Designing a minibinder for a DUF7683 domain-containing protein

The target is a DUF7683 domain-containing protein from Bacteroidota.

Target sequence: MNIVREIVAYQKEGDKFIDSVEIDLSIEKLIEILNVNIEDDPGVYLVYEIDKKQFFKLLELAPELSKINFDEGAIYYECSEIK

Starting binder sequence: MLEDAIEIIEELAEENPDFSPETIKKLIEFIKENQDDPTVSFLIEIILKSSSEKSKIQIIRKLIRVLIEQ

All structures and outcomes here are computed predictions, not measurements, and real binding may differ.

Q: Binder K49, in helix 3, only grazes target L46. What does K49L do?

A: The prediction is essentially unchanged, so the starting sequence remains the working design. Leucine finds no lasting partner, and binder F42 loses contact with target I3. Position 49 appears to contribute little with either side chain.

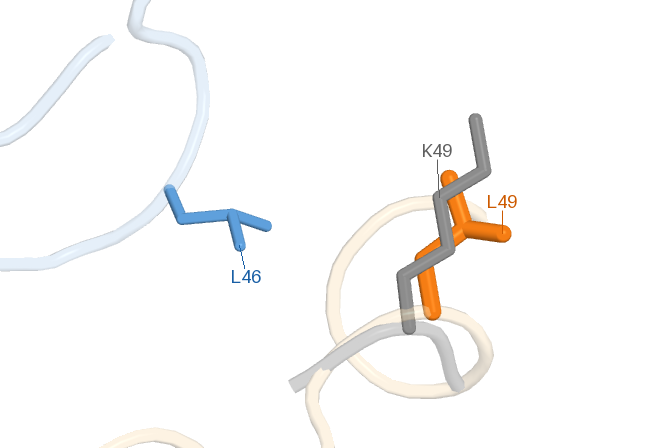
K49L beside target L46, with the old side chain gray, the new one orange and target residues blue. The close-ups each come from a single predicted structure, whose polar contacts are dashed; the text follows the consensus of the predictions, so the two can differ.

Q: Binder Q58, in helix 4, rests against target Y10, V47 and Y76 and hydrogen-bonds to Y76. How does Q58V fare?

A: It brings a predicted gain and becomes the working design. Valine keeps those neighbors and adds target E78, while binder S55 settles against target V47. The Y76 hydrogen bond and some contacts elsewhere disappear, which suggests that nonpolar packing on this largely aromatic patch matters more.

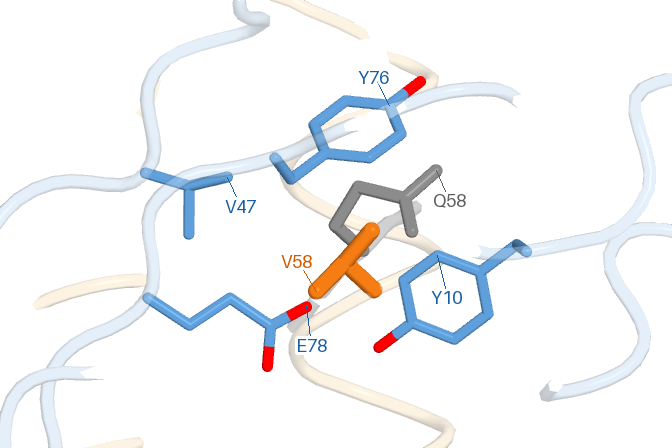
Q58V among target Y10, V47, Y76 and E78.

Q: Binder V58 now occupies that patch, while loop residue D18 brushes target G14 and helix 4's R65 brushes target F17. What follows from D18H/V58A/R65V?

A: A large predicted loss, with no reliable placement of the binder. Alanine may be too small to cover the patch, but the other substitutions could share the blame.

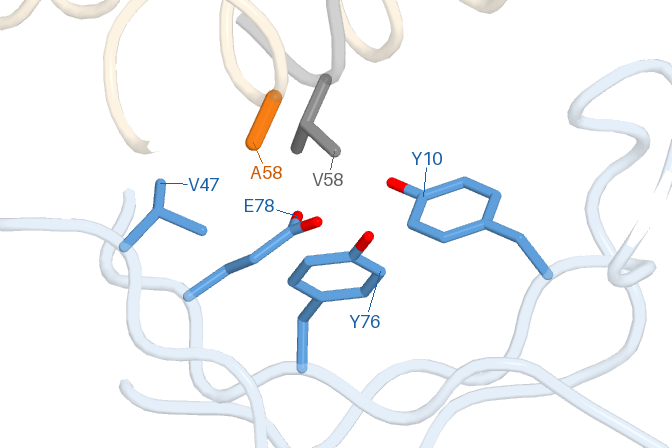
V58A with target Y10, V47, Y76 and E78.

Q: Binder F42, in helix 3, lies across target I3, Y45, C79, S80 and E81. What happens with F42N?

A: The predicted loss is large, and the binder's position becomes uncertain. A small polar amide probably cannot replace the broad nonpolar face that the ring presents to these strands and the neighboring loop.

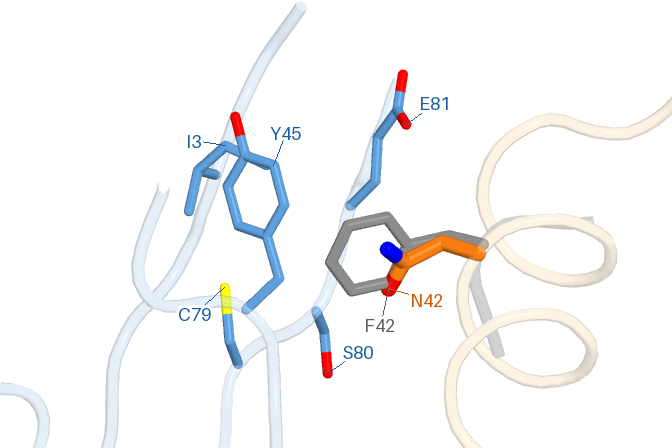
F42N laid onto the earlier design's pose, near target I3, Y45, C79, S80 and E81.

Q: In binder helix 3, P38 leans on target E81 and T39 hydrogen-bonds to its backbone; in helix 4, I59 touches target V47. How does P38Q/T39V/I59V compare?

A: This variant gives a predicted loss and no dependable binding arrangement. It removes a rigid proline, a hydroxyl and some nonpolar bulk together, so no single cause can be identified.

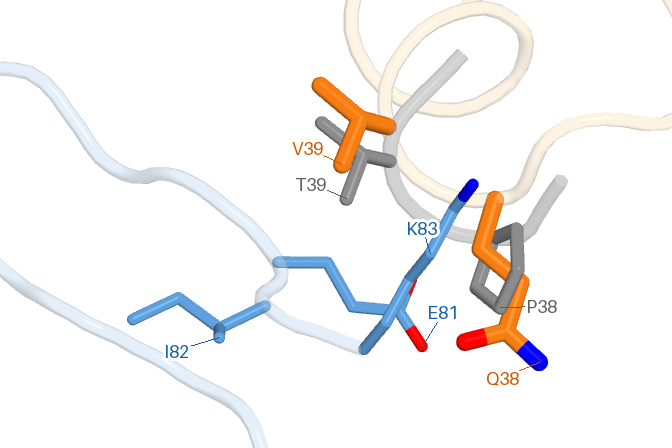
T39V and P38Q near target E81, I82 and K83.

Q: What about T39A alone, at the binder threonine that bonds to target E81's backbone?

A: A predicted gain makes this the working design. Alanine only skims E81, so the hydrogen bond appears dispensable. The contacts do not explain the improvement, though alanine's preference for helices may help.

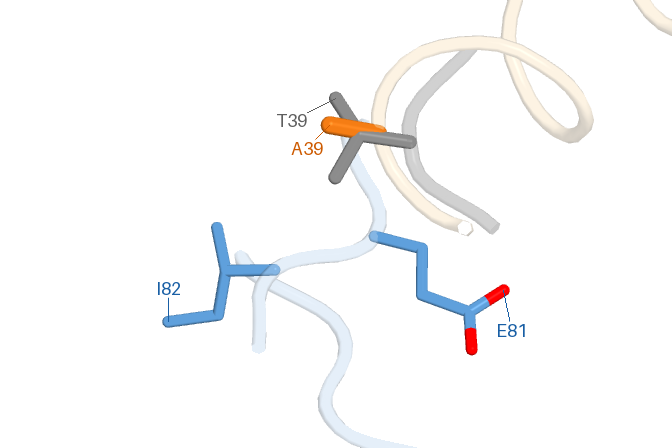
T39A beside target E81 and I82.

Q: Binder V58 sits against target V47, Y76 and E78 in this design. What is the effect of V58R?

A: The result is a predicted loss, and valine stays. Arginine contacts target Y10, V47 and Y76 and forms a salt bridge with D15; binder D37 and K62 also gain bridges to target K83 and E6, respectively. These contacts do not account for the loss. One possibility is that R58 crowds binder R61, another positive residue at D15.

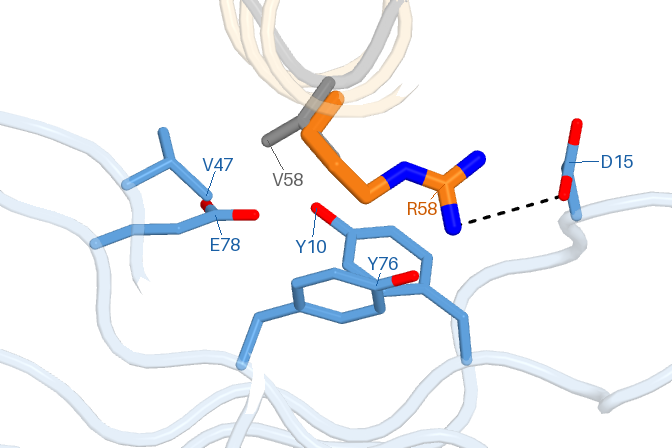
V58R with target Y10, D15, V47, Y76 and E78.

Q: Binder K62, in helix 4, lies along target E78, pairs with its charge and hydrogen-bonds to target S80. What does K62Y do?

A: It causes a large predicted loss, leaving the binder without a clear position. Tyrosine is neutral and bulky, and this acidic strand surface likely needs lysine's flexible reach and positive tip.

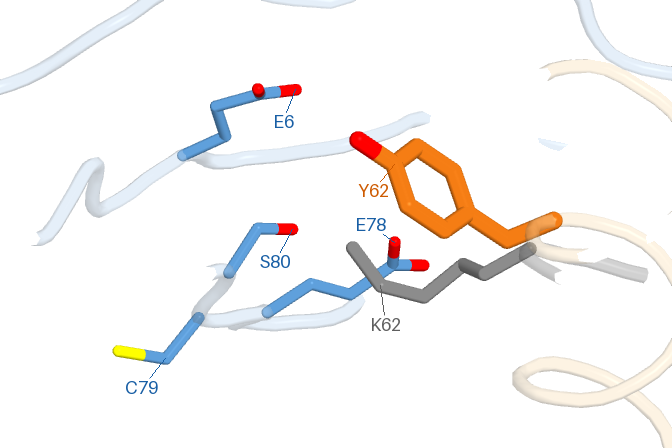
K62Y laid onto the earlier design's pose, near target E6, E78, C79 and S80.

Q: Along binder helix 3, F42 covers target M1, I3, Y45 and C79 through E81, L43 grazes target C79, and I46 meets target Y45 and L46. How does F42R/L43F/I46L fare?

A: A large predicted loss follows, and the model cannot settle on a complex. Losing the ring at 42 is a plausible cause, given F42N, although the other substitutions may also disturb the fit.

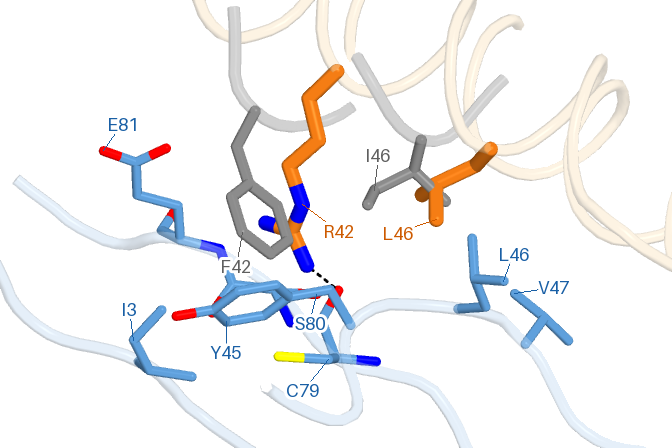
F42R and I46L near target I3, Y45, L46, V47 and C79 through E81.

Q: Binder I47 and I60 have no lasting target contacts, and helix 4's K54 lightly touches target E49 and Y76. What comes of I47L/K54E/I60L?

A: The variant shows a predicted loss. Neither leucine engages the target, while E54 puts a negative charge near target E49. Repulsion is a reasonable explanation, but the leucines could also alter the binder's own packing.

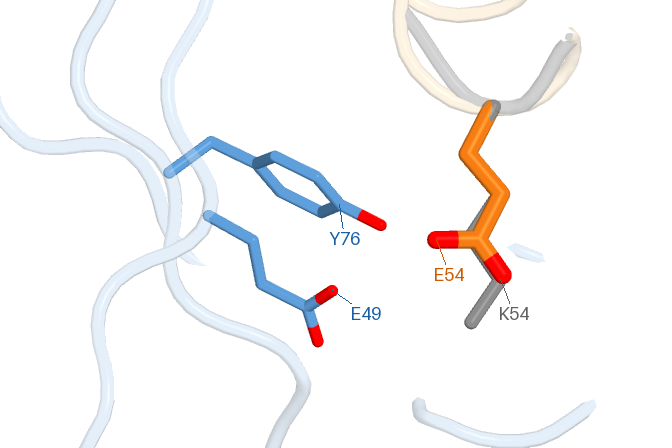
K54E near target E49 and Y76.

Q: Binder I31, in helix 2, has no regular target partner; V58 touches target V47, Y76 and E78, and R61 touches target D15. What does I31V/V58R/R61Q produce?

A: It produces a predicted gain, and all three substitutions enter the working design. R58 lies against target Y10, V47 and Y76 and forms a salt bridge with D15. Q61 contacts Y10 and hydrogen-bonds to D15's backbone. Binder N16 and D18 also gain hydrogen bonds to D15, though D18 brings a like charge close, and V31 still has no partner.

Since V58R alone gave a loss, its value seems to depend on its company. A neutral residue at 61 may leave D15 free for R58, but neither R61Q nor I31V is tested separately.

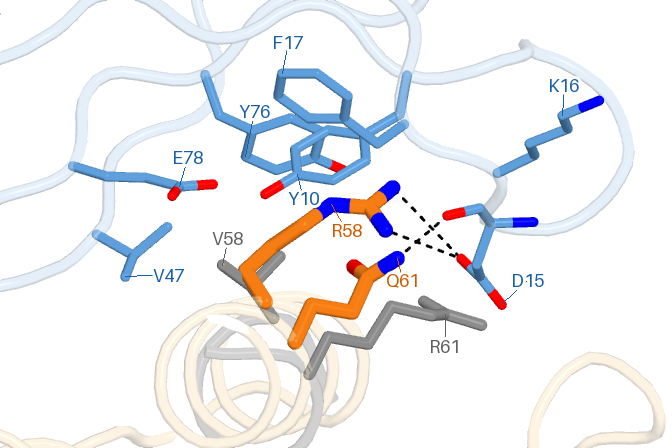
V58R and R61Q among target Y10, D15, K16, F17, V47, Y76 and E78.

Q: Binder S55, in helix 4, sits against target V47. How does S55M compare?

A: It comes out as a predicted loss. Methionine keeps V47 and extends to target E49 and Y76, so a shortage of contacts is not the explanation. The longer side chain may hinder the close approach that serine allows.

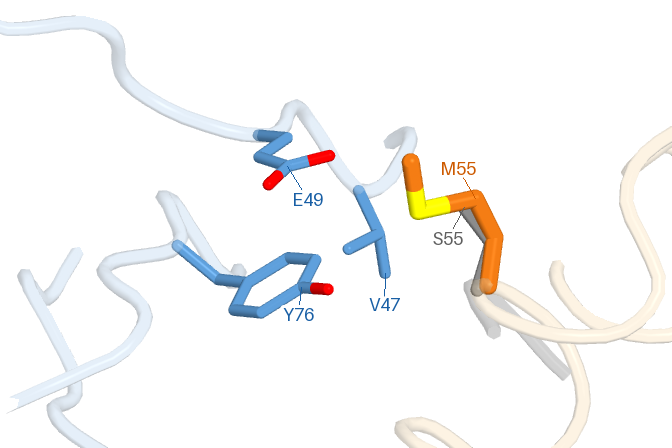
S55M with target V47, E49 and Y76.

Q: Binder loop residue N16 hydrogen-bonds to target D15, helix 4's I57 rests on D15, and R65 forms a salt bridge with target E6. What happens with N16D/I57F/R65L?

A: The predicted loss is large, and no trustworthy arrangement emerges. Adding negative charge and bulk near D15 while removing a partner for E6 probably suits this acidic surface poorly, though the effects cannot be separated.

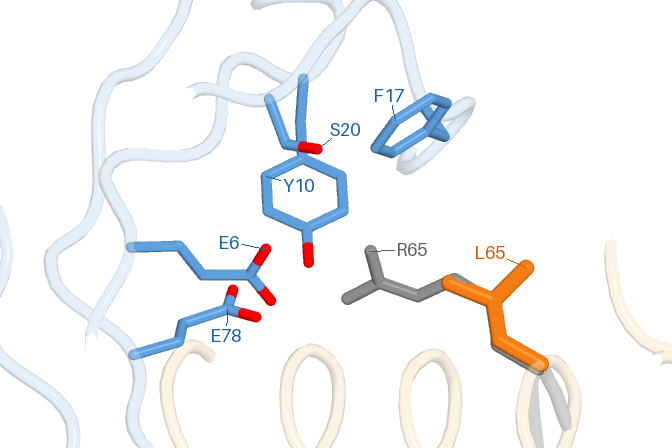
R65L laid onto the earlier design's pose, near target E6, Y10, F17, S20 and E78.

Q: Binder D18 hydrogen-bonds to the backbone of target D15, close to its negative side chain. What does D18N do?

A: There is no appreciable predicted change, and the working design keeps D18. Asparagine touches target G14 and bonds to its backbone, while binder I57 loses target D15 and binder R65 loses its bridge to target E6. Those losses may cancel any relief from repulsion.

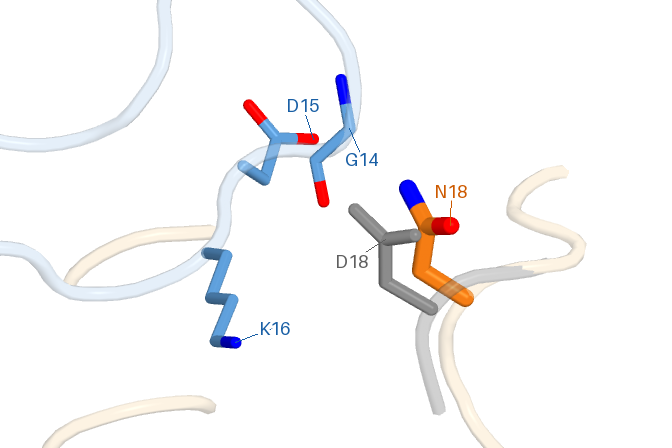
D18N beside target G14, D15 and K16.

Q: Binder K62 now forms salt bridges with target E6 and E78 and still hydrogen-bonds to S80. How does K62S fare?

A: It suffers a large predicted loss, with the binder's placement unresolved. Both a small and a bulky neutral replacement do badly here, pointing to a need for positive charge on a long side chain.

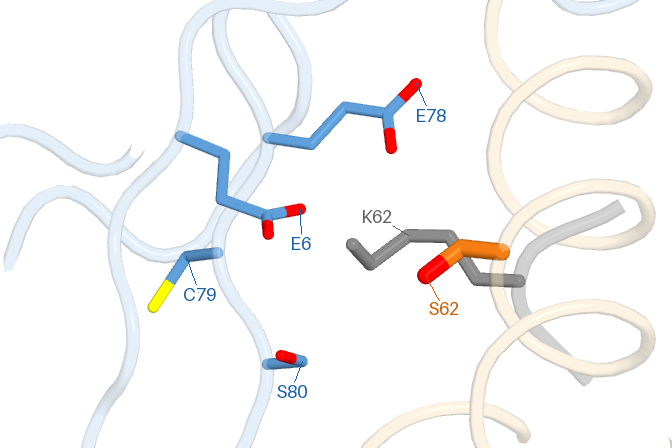
K62S near target E6, E78, C79 and S80.

Q: Binder K54 forms a salt bridge with target D15 in the working design. What is the effect of K54E alone?

A: A large predicted loss results. Glutamate touches and hydrogen-bonds to target Y76, but sits near D15's negative charge, and binder R65 trades its bridge to target E6 for a hydrogen bond to Y10. Turning attraction into repulsion is the likely cause, consistent with the earlier variant containing K54E.

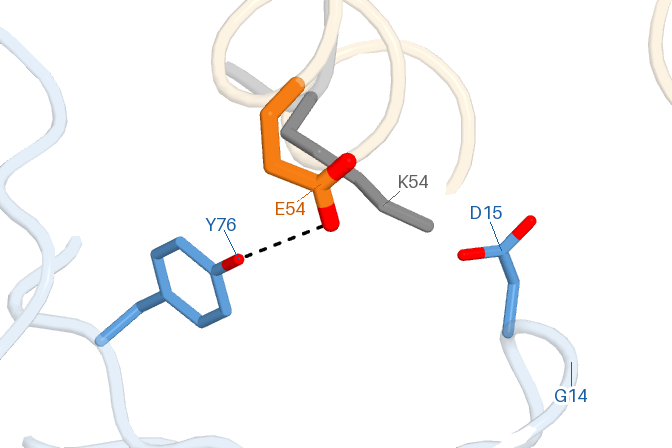
K54E with target G14, D15 and Y76.

The best design overall is the working design carrying I31V/T39A/Q58R/R61Q relative to the start. It represents a large predicted gain, and its interface is modelled with confidence.

Final binder sequence: MLEDAIEIIEELAEENPDFSPETIKKLIEFVKENQDDPAVSFLIEIILKSSSEKSKIRIIQKLIRVLIEQ

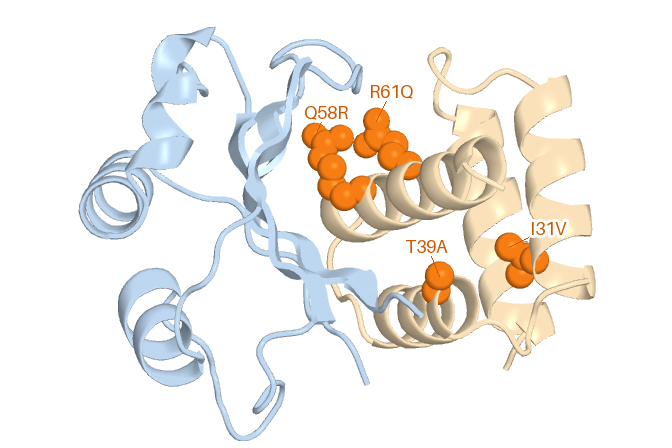
The final complex, with the target pale blue, the binder pale orange and side chains that differ from the start as orange spheres.

The predictions favor a binder that combines nonpolar packing with well-placed positive charges. On binder helix 3, they favor phenylalanine at 42 over target I3, Y45 and C79 through E81, with a small alanine at 39. Binder I46 and I59 add nonpolar contacts around the target's Y45 to V47 loop, though neither is tested alone.

On binder helix 4, they favor lysine at 62 for target E6, E78 and S80, lysine at 54 for target D15, and a small residue at 55 beside target V47. Position 58 covers target Y10, V47 and Y76: valine serves well, while arginine, which also reaches D15, is favored only in the variant with Q61 and V31. The substitutions to avoid are a polar replacement for F42, a neutral one for K62, an acidic one at 54 and added bulk at 55.